# Tracing swaps in a nanobody against TsaE

The target was TsaE from Coprothermobacter, a protein that helps make the tRNA modification threonylcarbamoyladenosine. The sequence used may represent just one domain.

Target sequence: MIKACTPEETVEAGSTFATNLKKGDLVLLFGVLGAGKTTFIRGVARHLAPGAKVSSPSFNLLKIYNMPDGGHLYHLDFYRVSSIKELWDIRLEEFLEDGLVVVEWPGRFPDLLSLSHWKVIFKVLEDDCRCITFTKYS

Starting nanobody: QVQLQESGGGLVQAGGSLRLSCAASGNLNSFLALGWYRQAPGKEREFVAGILGSETYYADSVKGRFTISRDNAKNTVYLQMNSLKPEDTAVYYCAAKGSRTFTSYWGQGTQVTVSS

Backbone model:
């Protein structure tokens, strides 16, 4: 559990969390719009994919960031699924063999929870800080 | 192992109609998405129509002419093609998307030829 009260503290939480990640890991991010999920992913990418320009892929389902070791950080966002065609480009098994996958709004596709994953929950507190909790499911 | 088998292709004159069927070896409800793609000679495979949950989607080139549907009891997906044009000539592929890892499954394809 981490309390983050600024965007930079959320980025730092993401960078620290990323030290626990390895190839094949799936990270599912839960929280309301504006809870800091994309900001947290910016921190993950700062550690794993330095130089990546992280932004929400909410108008596209998928963004891919290069990692120095040749793998990729796959950033999925299911907030707005407006094109079934883009869904066909998602091959999660292949993504996990190649690198790591982080998913915003995974609740749109609940069968994702049946896979081994990190569950990361963002709660907005009364003082506008964020409580970020981390649970590994096997 | 998921298997998809298309049928119903053939030769038809422009303005005519044809119904494609896709029989699935598994329960249709186990798929995230179901759909039809087509590939004309020398072109990339392109999206035609799809079902995601209760919603249907169509490529602009077929809207108002094609209708996708499903019959869960028969584990079959249909594509009703009306007002066919020579430009609709292609191999049509049934497609399904797995709900856990988003695995894509494809049929073998069925030829549709629209003569002018």
């Amino acid at each position: 559990m981490i309390k983050a009260c600024t965007p930079e503290e959320t980025v730092e939480a993401g960078s620290t969390f990323a030290t626990n990640l390895k190839k094949g890991d799936l990270v599912l991010l839960f929280g309301v719009l504006g809870a800091g999920k994309t900001t947290f992913i910016r921190g993950v990418a700062r550690h794993l994919a330095p130089g990546a320009k992280v932004s929400s892929p909410s108008f596209n389902l998928l963004k891919i960031y290069n990692m120095p070791d040749g793998g990729h950080l796959y950033h999925l966002d299911f907030y707005r699924v407006s094109s079934i065609k883009e869904l066909w480009d998602i091959r999660l098994e292949e993504f996990l063999e190649d690198g790591l996958v982080v998913v915003e709004w995974p609740g749109r596709f609940p069968d994702l929870l049946s896979l081994s994953h990190w569950k990361v929950i963002f709660k907005v507190l009364e003082d506008d800080c964020r409580c970020i909790t981390f649970t590994k499911y096997s | 192992q998921v298997q998809l088998q298309e049928s119903g292709g053939g030769l038809v004159q422009a303005g005519g109609s044809l119904r494609l069927s896709c029989a699935a070896s598994g329960n249709l409800n186990s798929f995230l998405a179901l759909g039809w793609y087509r590939q004309a000679p020398g072109k990339e495979r392109e999206f035609v129509a799809g079902i995601l949950g209760s919603e249907t989607y169509y490529a602009d080139s077929v809207k108002g002419r094609f209708t996708i549907s499903r019959d869960n009891a028969k584990n079959t997906v249909y594509l009703q093609m009306n007002s066919l044009k020579p430009e609709d000539t292609a191999v049509y592929y049934c497609a399904a998307k797995g709900s856990r890892t988003f695995t894509s499954y494809w049929g073998q394809g069925t030829q549709v030829t629209v003569s002018s």

The site spanned helices and loops, where the target's hydrophobic F78, I84, L87, W88, I90, F109 and L112 lay among charged residues such as K85, E93 and D111. The nanobody met it with its three binding loops, CDR1 to CDR3, and part of its framework. Numbering is sequential along each chain and follows no antibody scheme.

All structures and outcomes here were computed, and none was confirmed by experiment. Each candidate was made from the working design, the best so far, and compared with it. Swaps always refer to the nanobody.

## I51T and F102W

In CDR2, I51 only grazed the target's I84, while F102 in CDR3 nestled among the target's F78, L87, I90, F109 and L112. Changing them to threonine and tryptophan had no net effect on predicted binding, and the pair was not kept.

T51 stayed marginal, and W102 retained the phenylalanine's partners and added the target's L92. The nanobody's E55 gained a salt bridge to the target's R108, while its T101 shifted a backbone hydrogen bond from L92 to E93 and lost packing. Gains and losses may have cancelled.

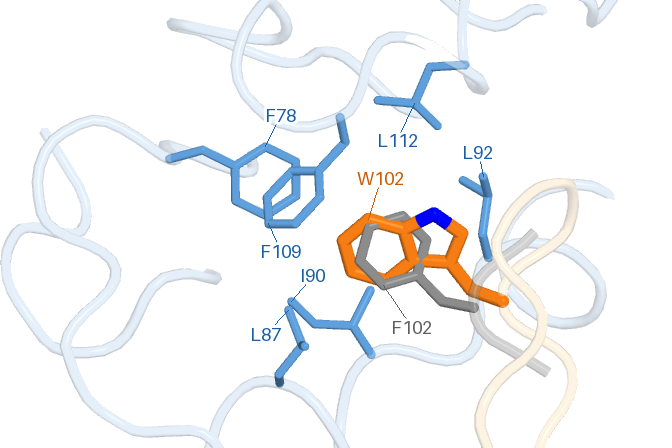
F102W, with the old side chain gray, the new one orange and the target's F78, L87, I90, L92, F109 and L112 blue. Here and below, any dashes link polar atoms that lie close in one sampled model; a bond that most other predictions lack is treated as absent in the text.

## N29D

N29 in CDR1 had no lasting contact with the target. With aspartate there, recognition was predicted to continue unaltered, and the working design stood. D29 found no partner either, so its charge probably lay too far away to matter.

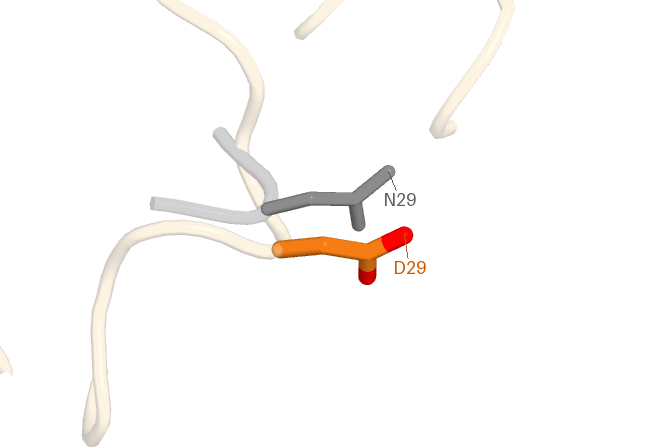
N29D, with no target residue near enough to be drawn.

## S99F

S99 in CDR3 rested against the target's D111 and hydrogen-bonded to it. The S99F candidate was expected to bind far less tightly than the working design and was dropped.

No reliable bound arrangement emerged, so there were no new contacts to read. Plausibly, a bulky ring without a hydroxyl was a poor neighbour for the target's carboxylate.

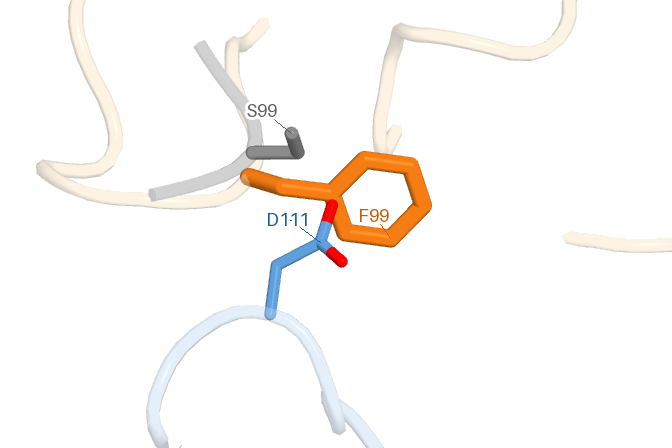
S99F beside the target's D111.

## S104Y

S104 in CDR3 only brushed the target's W88. Changing it to tyrosine impaired predicted binding, so serine stayed.

Y104 hydrogen-bonded to the backbone of W88 and lay against both W88 and the target's R91. These added contacts did not explain the loss, although the large ring may have been awkward to accommodate.

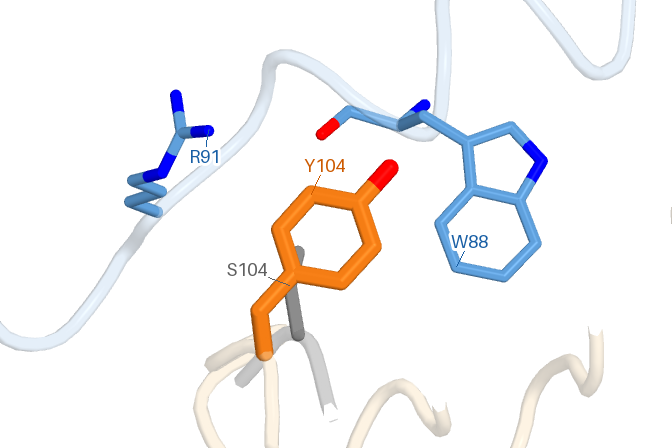
S104Y with the target's W88 and R91.

## L52Y

L52 in CDR2 sat against the target's I84 and L87. With tyrosine in its place, modelled recognition was about the same, and the swap was not adopted.

Y52 kept both partners, reached the target's F109 and hydrogen-bonded to its R108. Around the target's W88, the nanobody's Y37 gained a hydrogen bond and S104 gained packing, while A33 lost contact. There seemed to be room for a ring, but no net reward.

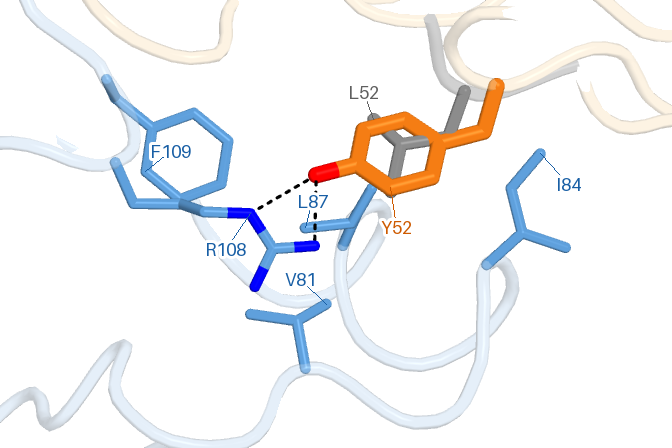
L52Y with the target's V81, I84, L87, R108 and F109.

## L32F and L52I

L32 in CDR1 leaned on the target's L87 and F109, and L52 on I84 and L87. The candidate carrying L32F and L52I was expected to bind less tightly and was set aside.

Both new side chains kept the same partners, but the nanobody's T101 lost its backbone hydrogen bond to the target's L92. Altered packing may have nudged CDR3, though this candidate could not show which swap was responsible.

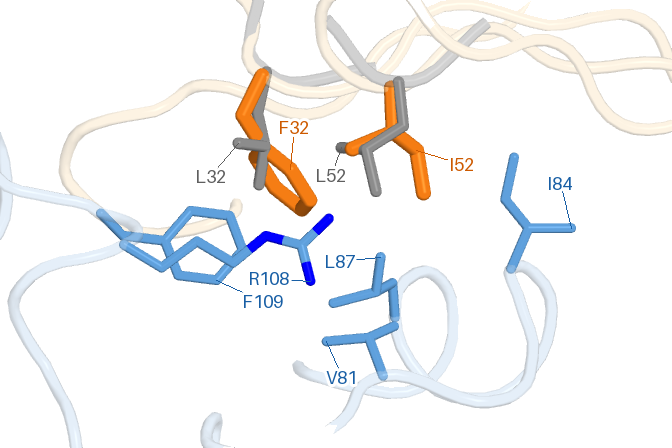
L32F and L52I with the target's V81, I84, L87, R108 and F109.

## I51K

I51, on the fringe of the target's I84, was changed to lysine. No net effect on binding was predicted, and isoleucine remained. K51 was just as peripheral, which probably explained why even a charge was tolerated.

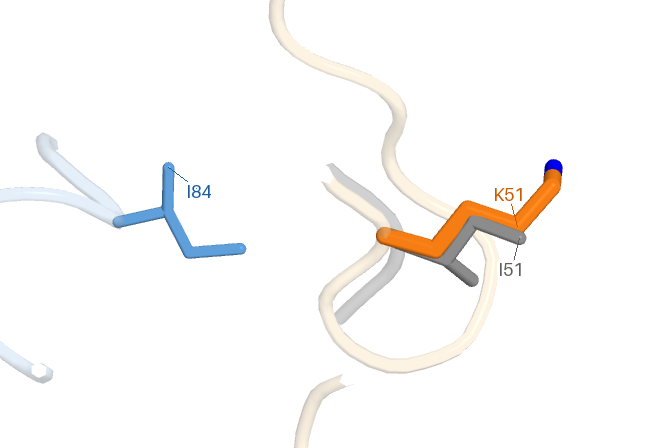
I51K near the target's I84.

## R100V

R100 in CDR3 hydrogen-bonded to the target's S114. With valine there, recognition was predicted to hold steady, and the working design was unchanged.

V100 gave up the bond and settled against the target's L115. Either the bond was worth little, as is common where water competes, or the hydrophobic contact made up for it.

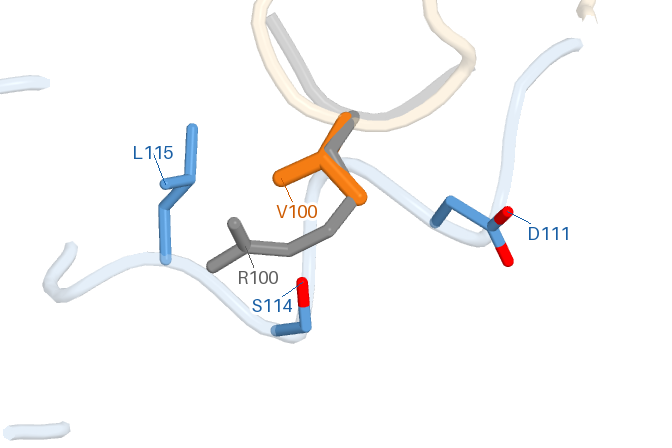
R100V with the target's D111, S114 and L115.

## N29D and G98S

Neither N29 in CDR1 nor G98 in CDR3 made steady contact with the target. The candidate combining N29D and G98S was expected to bind less tightly and was discarded.

The new residues made no steady contact either. Since N29D alone had been neutral, G98S was the likelier cause. Glycine allows backbone angles that other residues resist, and CDR3 may have needed that freedom.

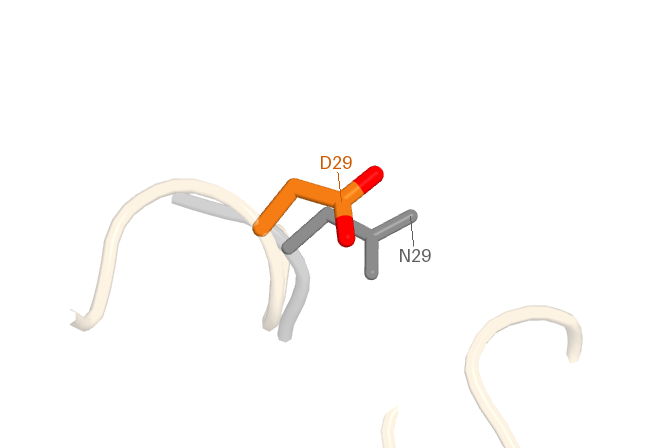
N29D, with no target residue within drawing range.

## S104N

S104, with its faint touch on the target's W88, was changed to asparagine. Predicted binding was enhanced, and this became the working design.

N104 hydrogen-bonded to the backbone of W88 and packed against W88 and the target's R91, while the nanobody's T101 gained a backbone hydrogen bond to the target's E93. Tyrosine had reached the same partners yet fared worse, suggesting that the compact amide did so without crowding the loop.

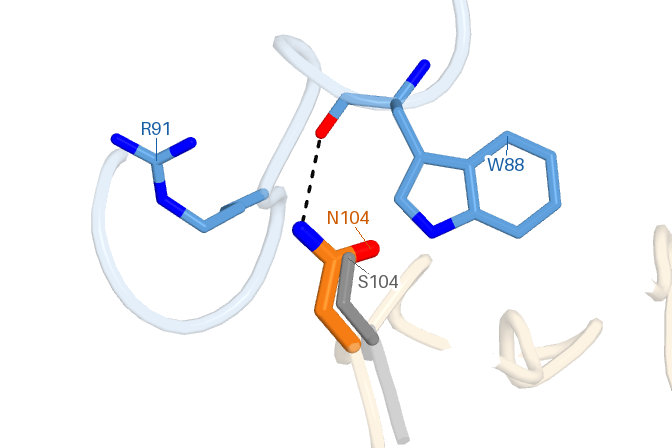
S104N with the target's W88 and R91.

## Y57E

Y57 in CDR2 lay against the target's I84. With glutamate there, recognition was predicted to improve, and the swap joined S104N in the working design.

E57 packed against the target's S83 and I84 and hydrogen-bonded to the backbone of I84 and K85, although the nanobody's F47 lost contact with I84. Those backbone groups lie at the start of a helix, where unpaired NH groups favor a negative charge, so the carboxylate probably capped the helix.

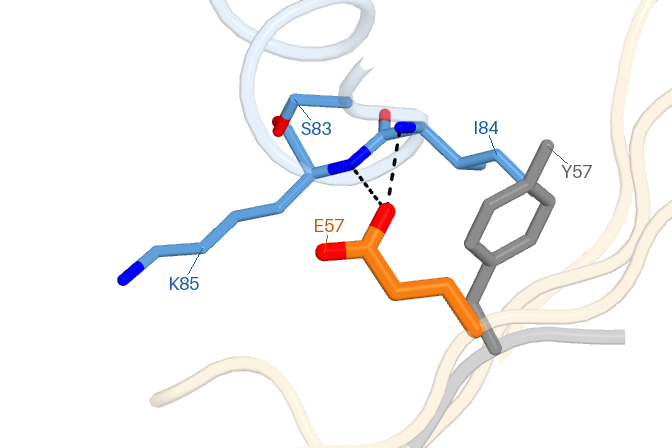
Y57E with the target's S83, I84 and K85.

## G35D

G35 in CDR1 made only glancing contact with the target's W88. The G35D candidate was expected to bind far less tightly and was rejected.

D35 merely skimmed the target's I84 and W88. The nanobody's A33 gained contact with I84, but its L52 came away from L87, and its E57 lost packing against S83 and I84. A charged side chain beside this hydrophobic surface had probably pushed the fit out of place.

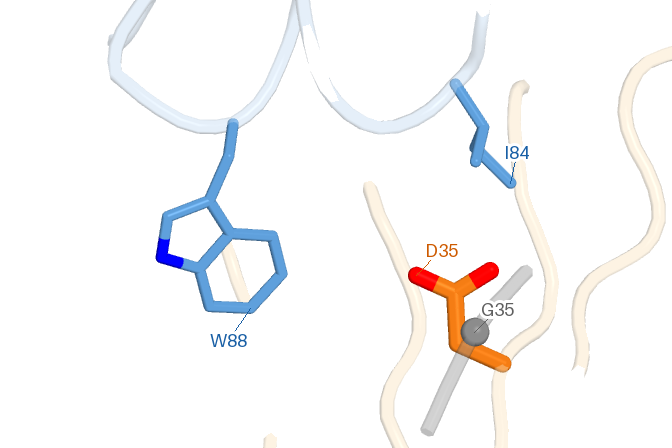
G35D near the target's I84 and W88.

## R100I

In the working design, R100 hydrogen-bonded to the target's S114 and also touched L115. Changing it to isoleucine had no net effect on computed binding, so arginine stayed. I100 kept only the L115 contact. As with valine, the hydrogen bond appeared dispensable.

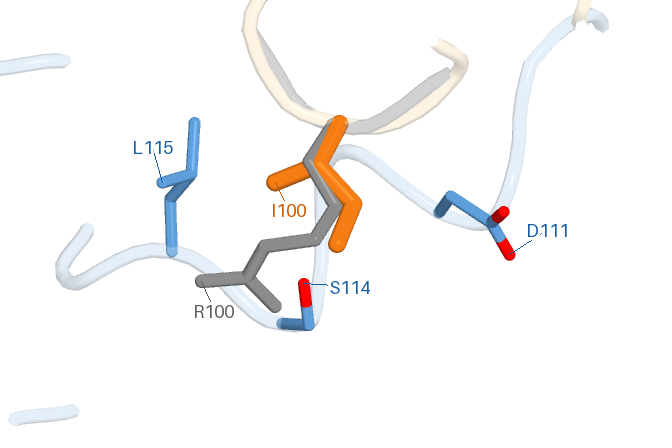
R100I with the target's D111, S114 and L115.

## L52I

L52, still against the target's I84 and L87, was now changed to isoleucine on its own. Recognition was predicted to deteriorate, and leucine was retained.

I52 held I84 but traded L87 for the target's F109. Isoleucine branches closer to the backbone than leucine or the tolerated tyrosine, a shape that may have fitted poorly. It could also have contributed to the earlier loss alongside L32F.

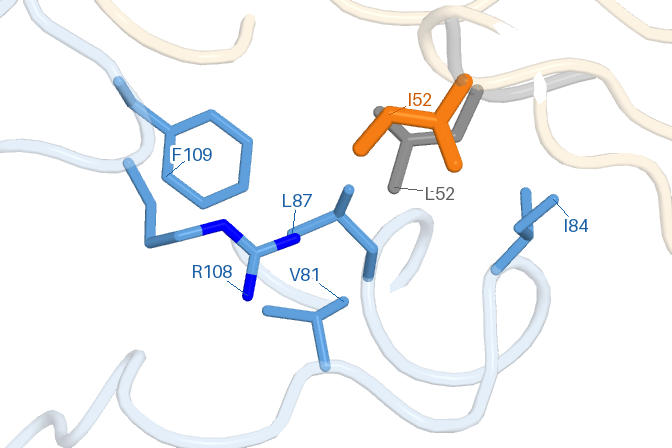
L52I with the target's V81, I84, L87, R108 and F109.

## I51S and T101L

I51 still grazed the target's I84. T101 in CDR3 formed backbone hydrogen bonds with the target's L92 and E93 and packed against E93 and L115. The candidate with I51S and T101L was expected to bind more tightly, and both swaps entered the working design.

Neither position changed partners, so the contacts did not explain the gain. Leucine may have covered L115 more fully, and position 51 had seemed indifferent before, but neither swap was tested alone.

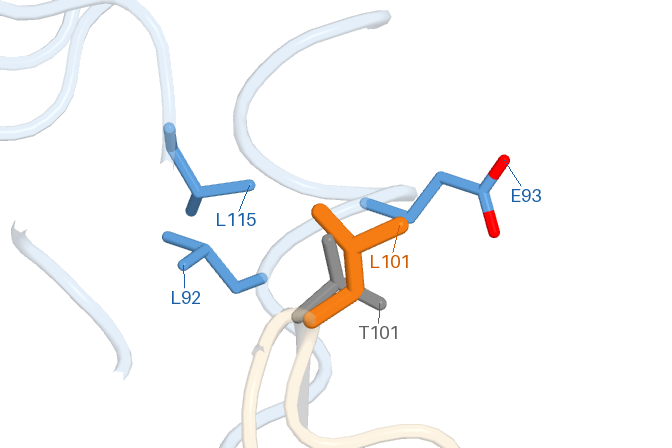
T101L with the target's L92, E93 and L115.

## G35R and S99A

G35 lay just within reach of the target's W88, and S99 hydrogen-bonded to its D111. Changing them to arginine and alanine greatly impaired predicted binding, and neither swap was kept.

R35 pressed against the target's I84 and W88, while A99 touched D111 without the hydrogen bond. The nanobody's K97 gained a bond to the W88 backbone, but its A33, F47 and E57 lost packing on W88, K85 and S83, respectively. Crowding at 35, the missing hydroxyl at 99, or both could have been responsible.

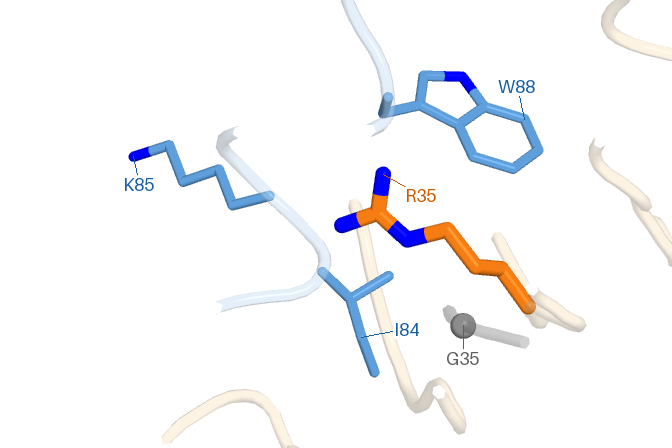
G35R with the target's I84, K85 and W88.

## F102Y

F102 was seated among the target's F78, I90, F109 and L112. With tyrosine there, recognition was predicted to deteriorate sharply, so phenylalanine stayed.

Y102 left that pocket for the target's L92, E93 and L115. The nanobody's L101 moved into the vacancy, losing its backbone bond to E93 and its former packing. Tryptophan had stayed in the pocket, so the likely problem was burying a hydroxyl, rather than size.

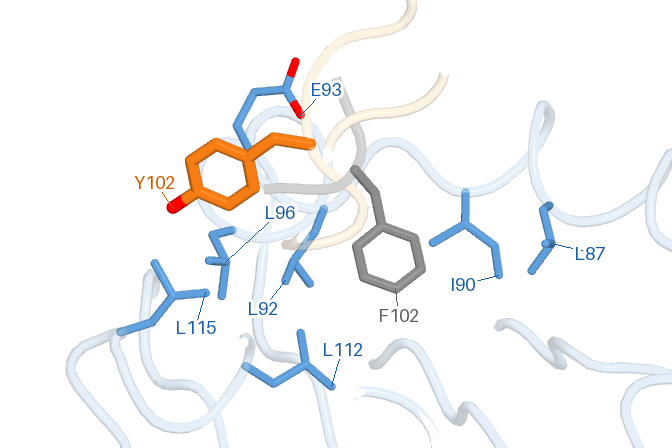
F102Y with the target's L87, I90, L92, E93, L96, L112 and L115.

## The resulting design

The best design carried I51S, Y57E, T101L and S104N. It was predicted to bind far better than the starting nanobody, with a confidently modelled interface.

Final nanobody: QVQLQESGGGLVQAGGSLRLSCAASGNLNSFLALGWYRQAPGKEREFVAGSLGSETEYADSVKGRFTISRDNAKNTVYLQMNSLKPEDTAVYYCAAKGSRLFTNYWGQGTQVTVSS

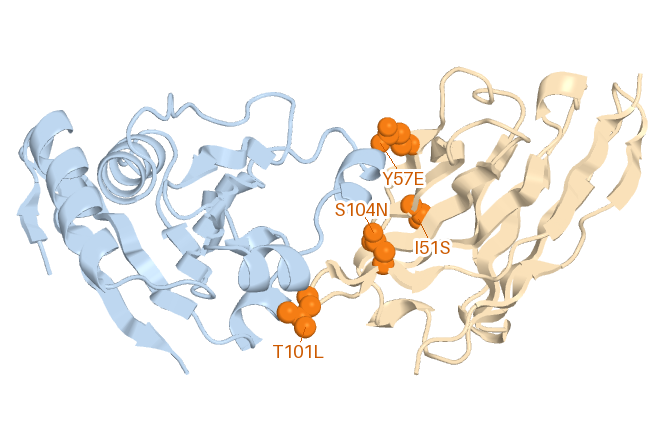
The final complex, with the target pale blue, the nanobody pale orange and the changed side chains as orange spheres.

## What TsaE wants from a binder

The predictions favor a hydrophobic aromatic residue at nanobody position 102, filling the pocket formed by the target's F78, I90, F109 and L112. The target's W88 is a second anchor, surrounded by the nanobody's A33, Y37, A95, K97 and W106, none of which was varied. Leucine at 52 suits the target's I84 and L87, with tyrosine tolerated.

Around these anchors, they favor polar groups that meet the target's backbone: glutamate at 57 for the helix start at I84 and K85, and asparagine at 104 for W88. Position 101 pairs its backbone with the target's L92 and E93, and leucine there was favored together with serine at 51. Serine at 99 appears well matched to the target's D111, while positions 29, 51 and 100 look permissive.

The predictions argue against charged side chains in place of glycine 35, phenylalanine at 99, tyrosine at 102 or 104, isoleucine at 52 and, less certainly, replacing glycine 98. Extra contacts alone did not guarantee better predicted binding, which seemed to depend on keeping the existing fit intact.